# Side-chain edits in a minibinder against a TerB family protein

The target, a TerB family tellurite resistance protein from Bacteroidaceae, presents a site where acidic side chains lie among methionines and aromatic rings. A binder must cover the nonpolar surface without leaving the neighboring carboxylates cut off from water or a polar partner.

Target sequence: MKLLSKEMFASEIRQYVHHDNYDAIEIAQYAFLCYSDYIITDEKLKEVVYEIMMMDADSCMEMDRIELVNYIENMLCIKI

Starting design, a helical minibinder of 74 residues: MTKEQRERKEKGREKFQELYDKVLELFSREEAKKIYAERREVRRKNAGVTDLDEIFELGEAWIATLEELIKEKQ

Every structure and outcome here comes from computation, and none from experiment. Each step makes one edit to the incumbent, the best design so far, and the edit is carried forward only if the variant ranks higher.

## 1. R43→L

Binder R43, on helix 2, lies against target I25, D56 and D58, hydrogen-bonds to the backbone of M55 and D56, and forms a salt bridge with E62. The leucine variant is a poorer predicted binder and cannot be placed reliably on the target. Leucine keeps some hydrocarbon surface but lacks the reach, charge and hydrogen-bond donors of arginine, which probably accounts for the loss.

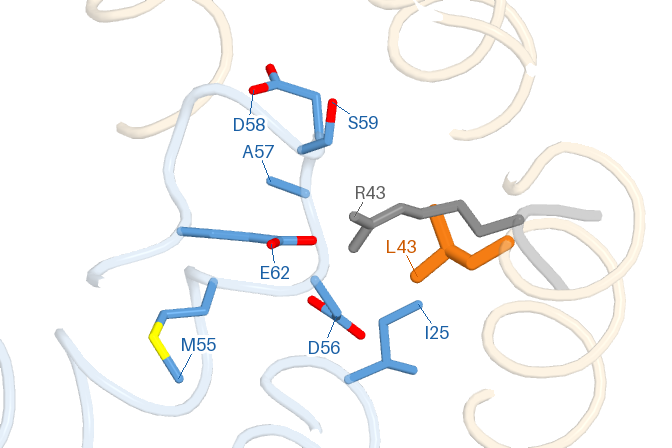
R43→L near target I25, M55, D56 and E62, with the old side chain gray, the new one orange and target residues blue. Each close-up shows one of several predicted models, with close polar atoms joined by dashes; some don't hold up in repeat predictions, and the text doesn't count them.

## 2. F16→M

On binder helix 1, F16 rests against target A57, D58, C60 and M61. Methionine here is expected to reduce affinity. No dependable binding geometry emerges, suggesting that a flexible chain cannot replace the broad, rigid ring.

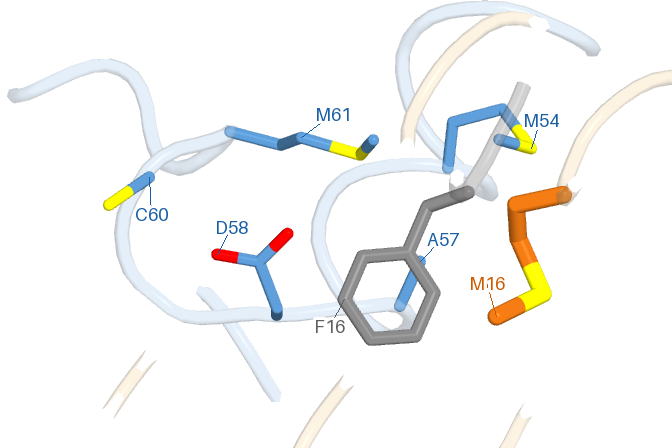
F16→M beside target A57, D58, C60 and M61.

## 3. R13→M

Binder R13, also on helix 1, contacts target C60 and M61 and hydrogen-bonds to the C60 backbone. The calculation disfavors methionine. The variant's position on the target is uncertain, but the result suggests that a long nonpolar chain is insufficient without a charged, hydrogen-bonding tip.

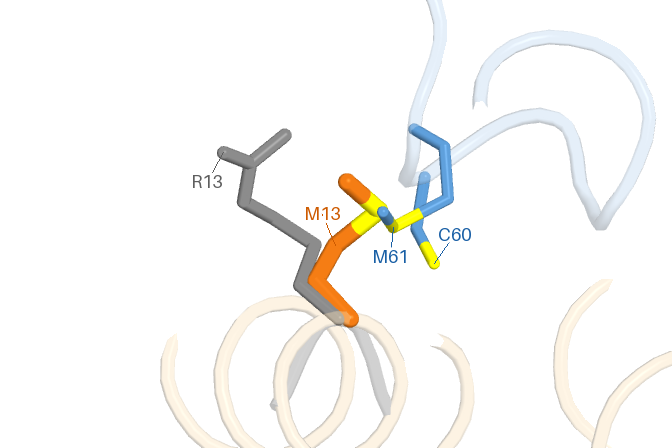
R13→M near target C60 and M61, with the variant overlaid on the earlier design's pose.

## 4. R43→A

This edit cuts binder R43 back to a methyl group, removing the chain that spans target I25, the M55 and D56 backbone, and E62. It is predicted to impair binding, and the modelled complex is unreliable. Since both a small and a bulky nonpolar residue fall short, the missing arginine interactions are a likelier cause than crowding.

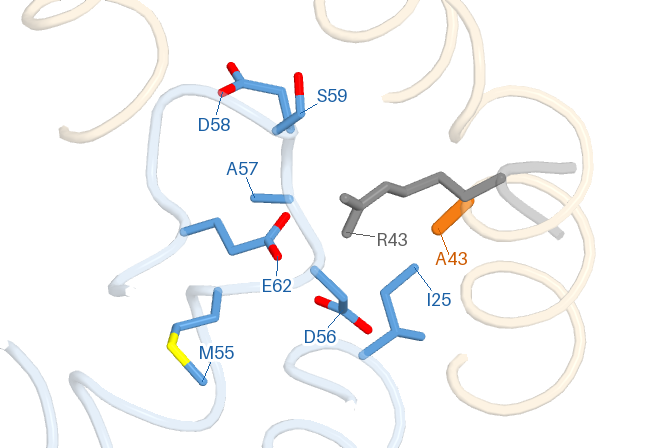
R43→A with target I25, M55, D56 and E62.

## 5. R13→K

Lysine replaces binder R13, the partner of target C60 and M61. The edit is predicted to be harmless, but it offers no gain and is not kept. K13 retains contact with target M61 and forms a salt bridge with E51. Set beside methionine, this suggests that the position needs a positive, polar end group more than arginine specifically.

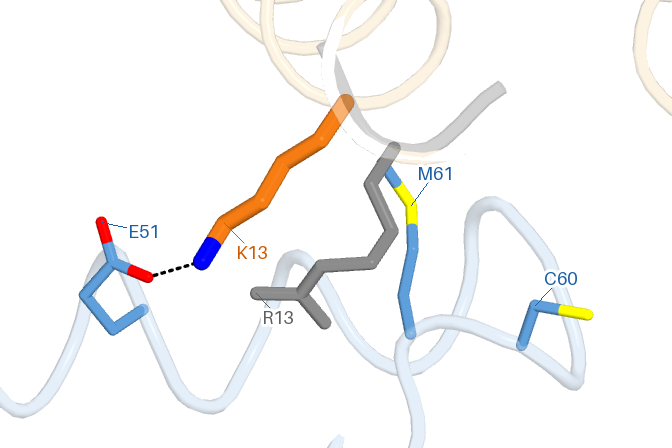
R13→K among target E51, C60 and M61.

## 6. L24→F

Binder L24, on helix 1, sits against target Y35 and M53. Phenylalanine is expected to enhance affinity greatly, and this variant becomes the incumbent. F24 keeps both partners and also reaches target F32, so the larger ring probably fills this hydrophobic patch more completely. Elsewhere, binder Q17 gains contact with target M54 and binder D21 gains a backbone hydrogen bond with target Y50, while binder R39 loses its salt bridge to target D58.

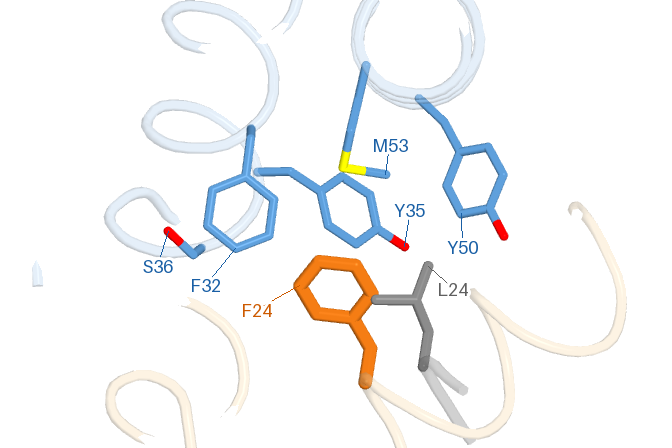
L24→F beside target F32, Y35 and M53.

## 7. Y36→L

In the incumbent, Y36 on binder helix 2 leans on target F32. Leucine is predicted to be harmful. L36 still meets F32, and binder R39 regains its salt bridge to target D58, so the contacts alone do not explain the decline. An aromatic ring may simply fit the target's ring better.

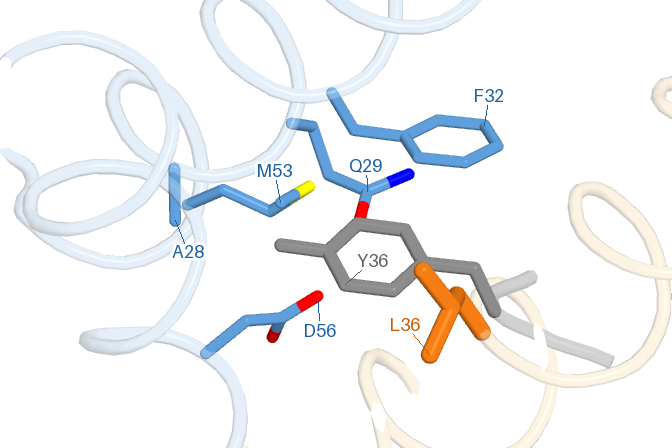
Y36→L near target Q29, F32, M53 and D56.

## 8. R43→L

Leucine again replaces binder R43, now with F24 present. Here the arginine holds its earlier partners and also touches target S59. The variant is a much poorer predicted binder, with no trustworthy placement on the target. Better packing at binder position 24 apparently cannot compensate for the loss of this polar network.

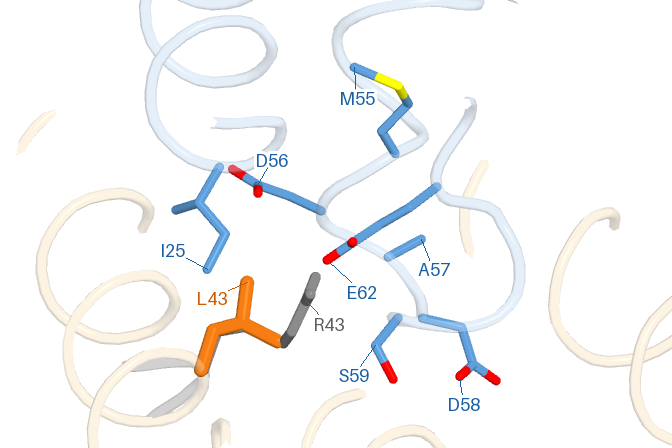
R43→L with target I25, D56, D58, S59 and E62.

## 9. K33→I

Binder K33, on helix 2, contacts target F32 and pairs with D37. Isoleucine leaves predicted binding about level, so the incumbent stands. I33 keeps the F32 contact, while binder R29 gives up packing against target S36 and takes over the salt bridge to D37. That exchange may make the lysine's charge dispensable.

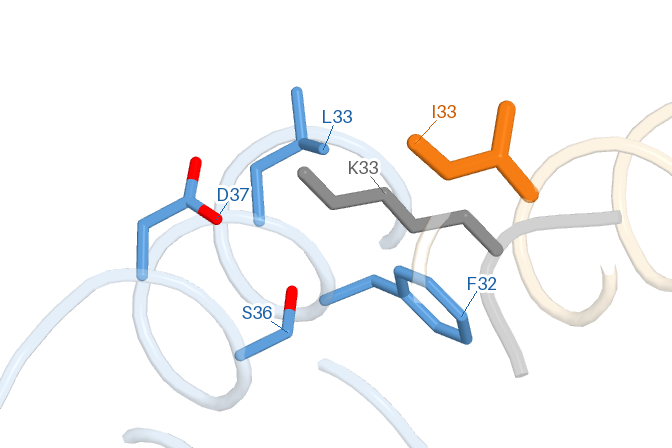
K33→I beside target F32, S36 and D37.

## 10. R43→Y

Tyrosine takes the place of binder R43, which engages target I25, E62 and the segment around D56. The edit is strongly disfavored by the calculation, and no credible bound arrangement results. Although tyrosine is large and can donate a hydrogen bond, its neutral ring probably cannot satisfy backbone carbonyls and a carboxylate together as arginine does.

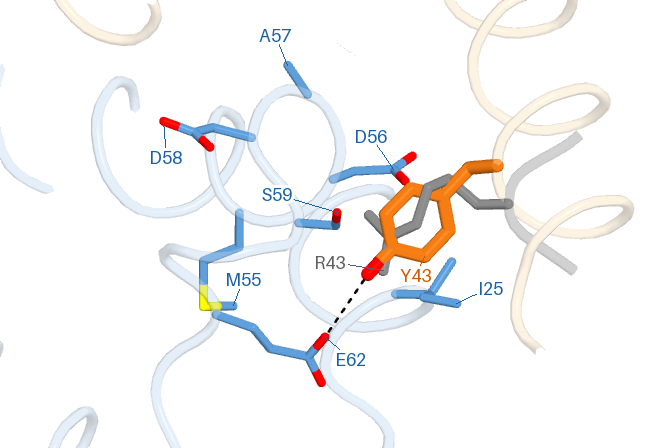
R43→Y among target I25, M55, D56 and E62.

## 11. Q17→K

On binder helix 1, Q17 makes a backbone hydrogen bond with target Y50 and lies against M54. Lysine is expected to reduce affinity. K17 trades those contacts for a salt bridge to target E51 and packing against M61, and binder R39 and R40 pair with target D58 and D56, respectively. The added ion pairs seem not to repay the lost fit of glutamine.

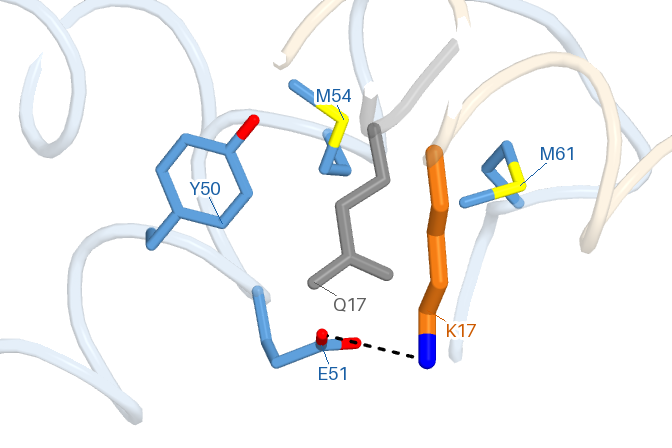
Q17→K near target Y50, E51, M54 and M61.

## 12. I55→H

Binder I55, on helix 3, only grazes target D58, S59 and C60. Histidine is predicted to impair binding severely. H55 stays in light contact with D58 and S59 but leaves C60. Despite some gains elsewhere, binder R43 loses its packing against target D56 and S59. A polar ring may fit poorly here and disturb how that arginine sits.

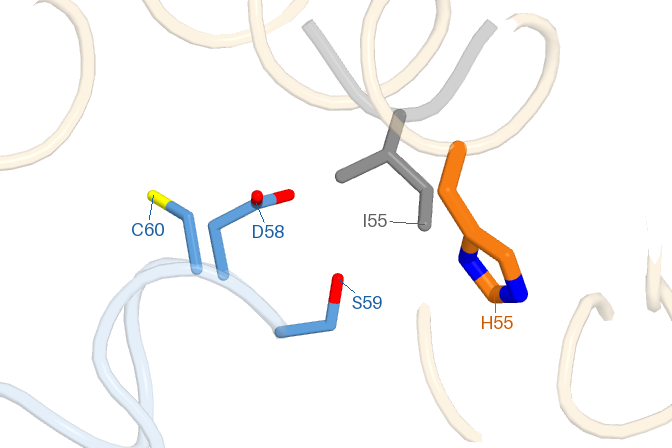
I55→H beside target D58, S59 and C60.

## 13. R29→V

Binder R29, on helix 2, touches target M1 and S36. With valine, expected affinity is essentially unchanged, and the edit is not retained. V29 still meets S36, and binder R40 gains packing and a salt bridge with target D56. A long cationic chain appears unnecessary at position 29 in this background.

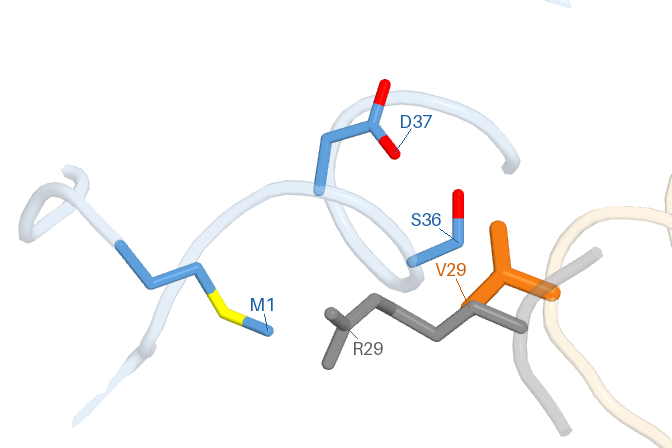
R29→V with target M1, S36 and D37.

## 14. K33→E

This edit reverses the charge of binder K33, which lies on target F32 and forms a salt bridge with D37. The variant is a better predicted binder and becomes the incumbent. E33 keeps the F32 contact, binder R29 shifts from target S36 to D37, and binder R40 packs and pairs with target D56. Similar shifts bring no gain in steps 9 and 13, so they are an incomplete explanation. Glutamate may also ease repulsion along the binder's arginine-rich helix 2.

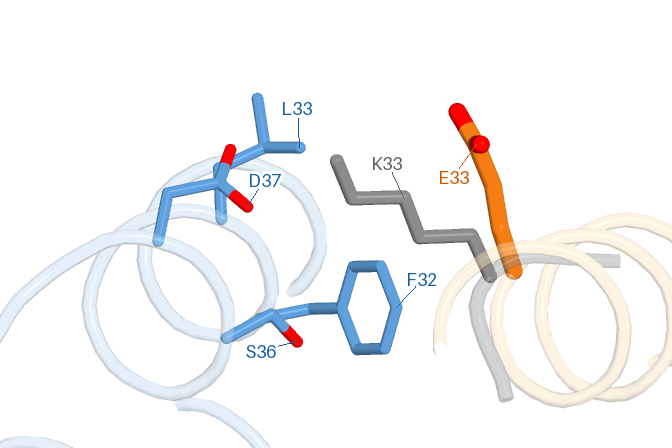
K33→E near target F32, L33, S36 and D37.

## 15. R44→Q

Binder R44, on helix 2, forms a salt bridge with target D23 and covers I25. Glutamine is predicted to be very harmful. Q44 loses the ion pair and merely brushes I25. The hydrogen bond from binder Y20 to target D56 also disappears, as do the contacts of binder A32 with target F32 and binder W62 with target A57. The arginine's charge and length probably secure this edge and help seat the rest.

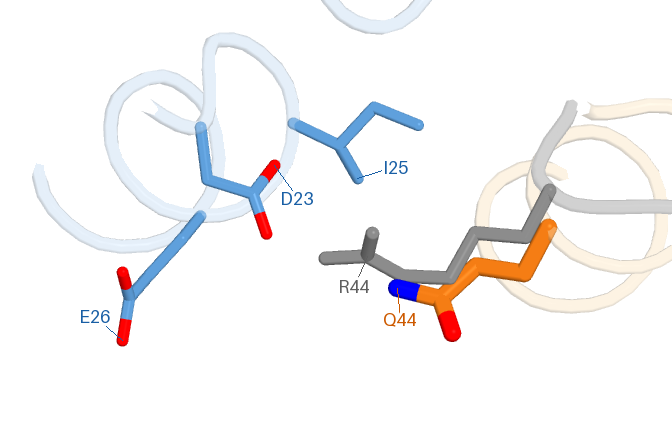
R44→Q beside target D23, I25 and E26.

## 16. G12→L

G12, on binder helix 1, has no persistent contact with the target. Leucine is predicted to improve binding and is carried forward. L12 makes only glancing contact with target D58 and C60, which hardly explains the gain. Leucine favors helices much more than glycine does, so it may steady helix 1 or fill space beside the interface.

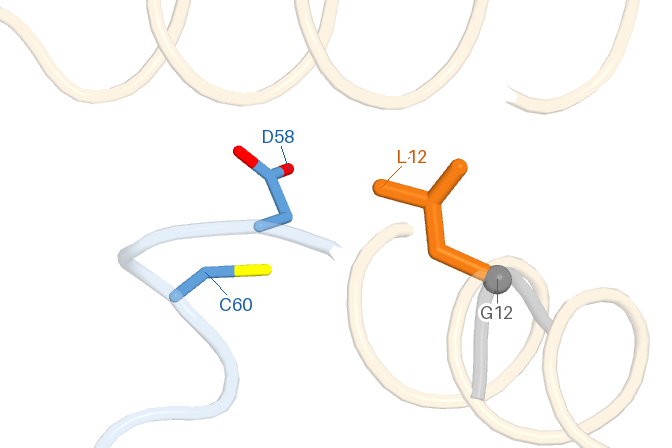
G12→L near target D58 and C60.

## 17. L12→I

Binder L12, lightly touching target D58 and C60, is exchanged for its isomer. The edit is expected to reduce affinity sharply. I12 skims only C60. Binder F16 loses target M61, and binder Y20 and R39 lose their hydrogen bonds to target D56, although R39 gains a salt bridge to D58. Branching next to the backbone may strain the helix or displace neighbors, implying that shape matters here beyond hydrophobicity.

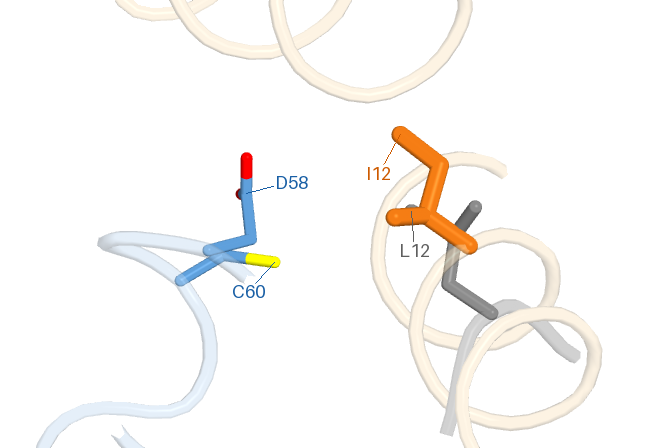
L12→I with target D58 and C60.

## 18. R29→K

In the incumbent, binder R29 forms a salt bridge with target D37. Lysine is neutral in the calculation, so arginine stays. K29 preserves the ion pair and touches target S36, while binder R39 loses its hydrogen bond to the backbone of target D56. Together with the valine result, this points to a tolerant position.

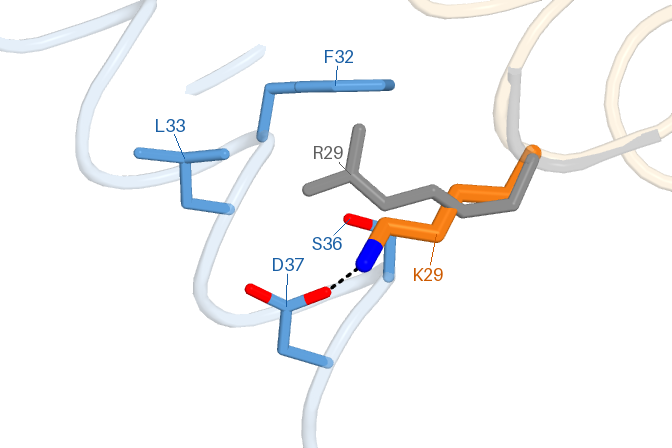
R29→K beside target F32, S36 and D37.

## The final design and what the target wants

The best design carries L24→F, K33→E and G12→L. It is a far better predicted binder than the starting design, and its interface is modelled with confidence.

Final sequence: MTKEQRERKEKLREKFQELYDKVFELFSREEAEKIYAERREVRRKNAGVTDLDEIFELGEAWIATLEELIKEKQ

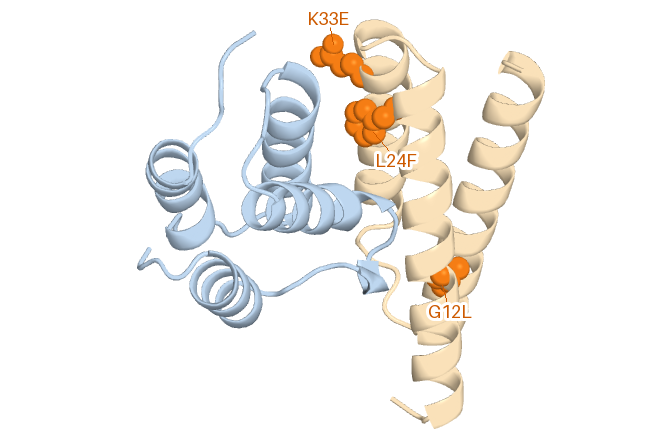
The whole final complex, with the target pale blue, the binder pale orange and the side chains that differ from the start as orange spheres.

The predictions favor arginine at binder positions 43 and 44. R43 links the target's backbone at M55 and D56 with its E62 carboxylate, R44 pairs with target D23, and both cover target I25. They also favor aromatic rings, with binder F24 on the target's F32, Y35 and M53 patch, binder Y36 on target F32, and binder F16 against target A57, D58 and M61. Binder Y20, R39 and R40 add polar contacts around target D56, though no edit tests them.

Among the binder's supporting positions, the calculation prefers arginine or lysine at 13, glutamine over lysine at 17, glutamate at 33 and leucine at 12. Position 29 accepts arginine, lysine or valine in the backgrounds tried.

The predictions argue against replacing the binder's R43 or R44 with neutral residues, trading its interface rings for nonaromatic chains, and placing isoleucine at 12 or histidine at 55, where even light contact goes with high sensitivity. Extra salt bridges alone are a poor guide on this acidic surface: the one between binder R39 and target D58 repeatedly appears in poorer predicted binders and is absent from the final design.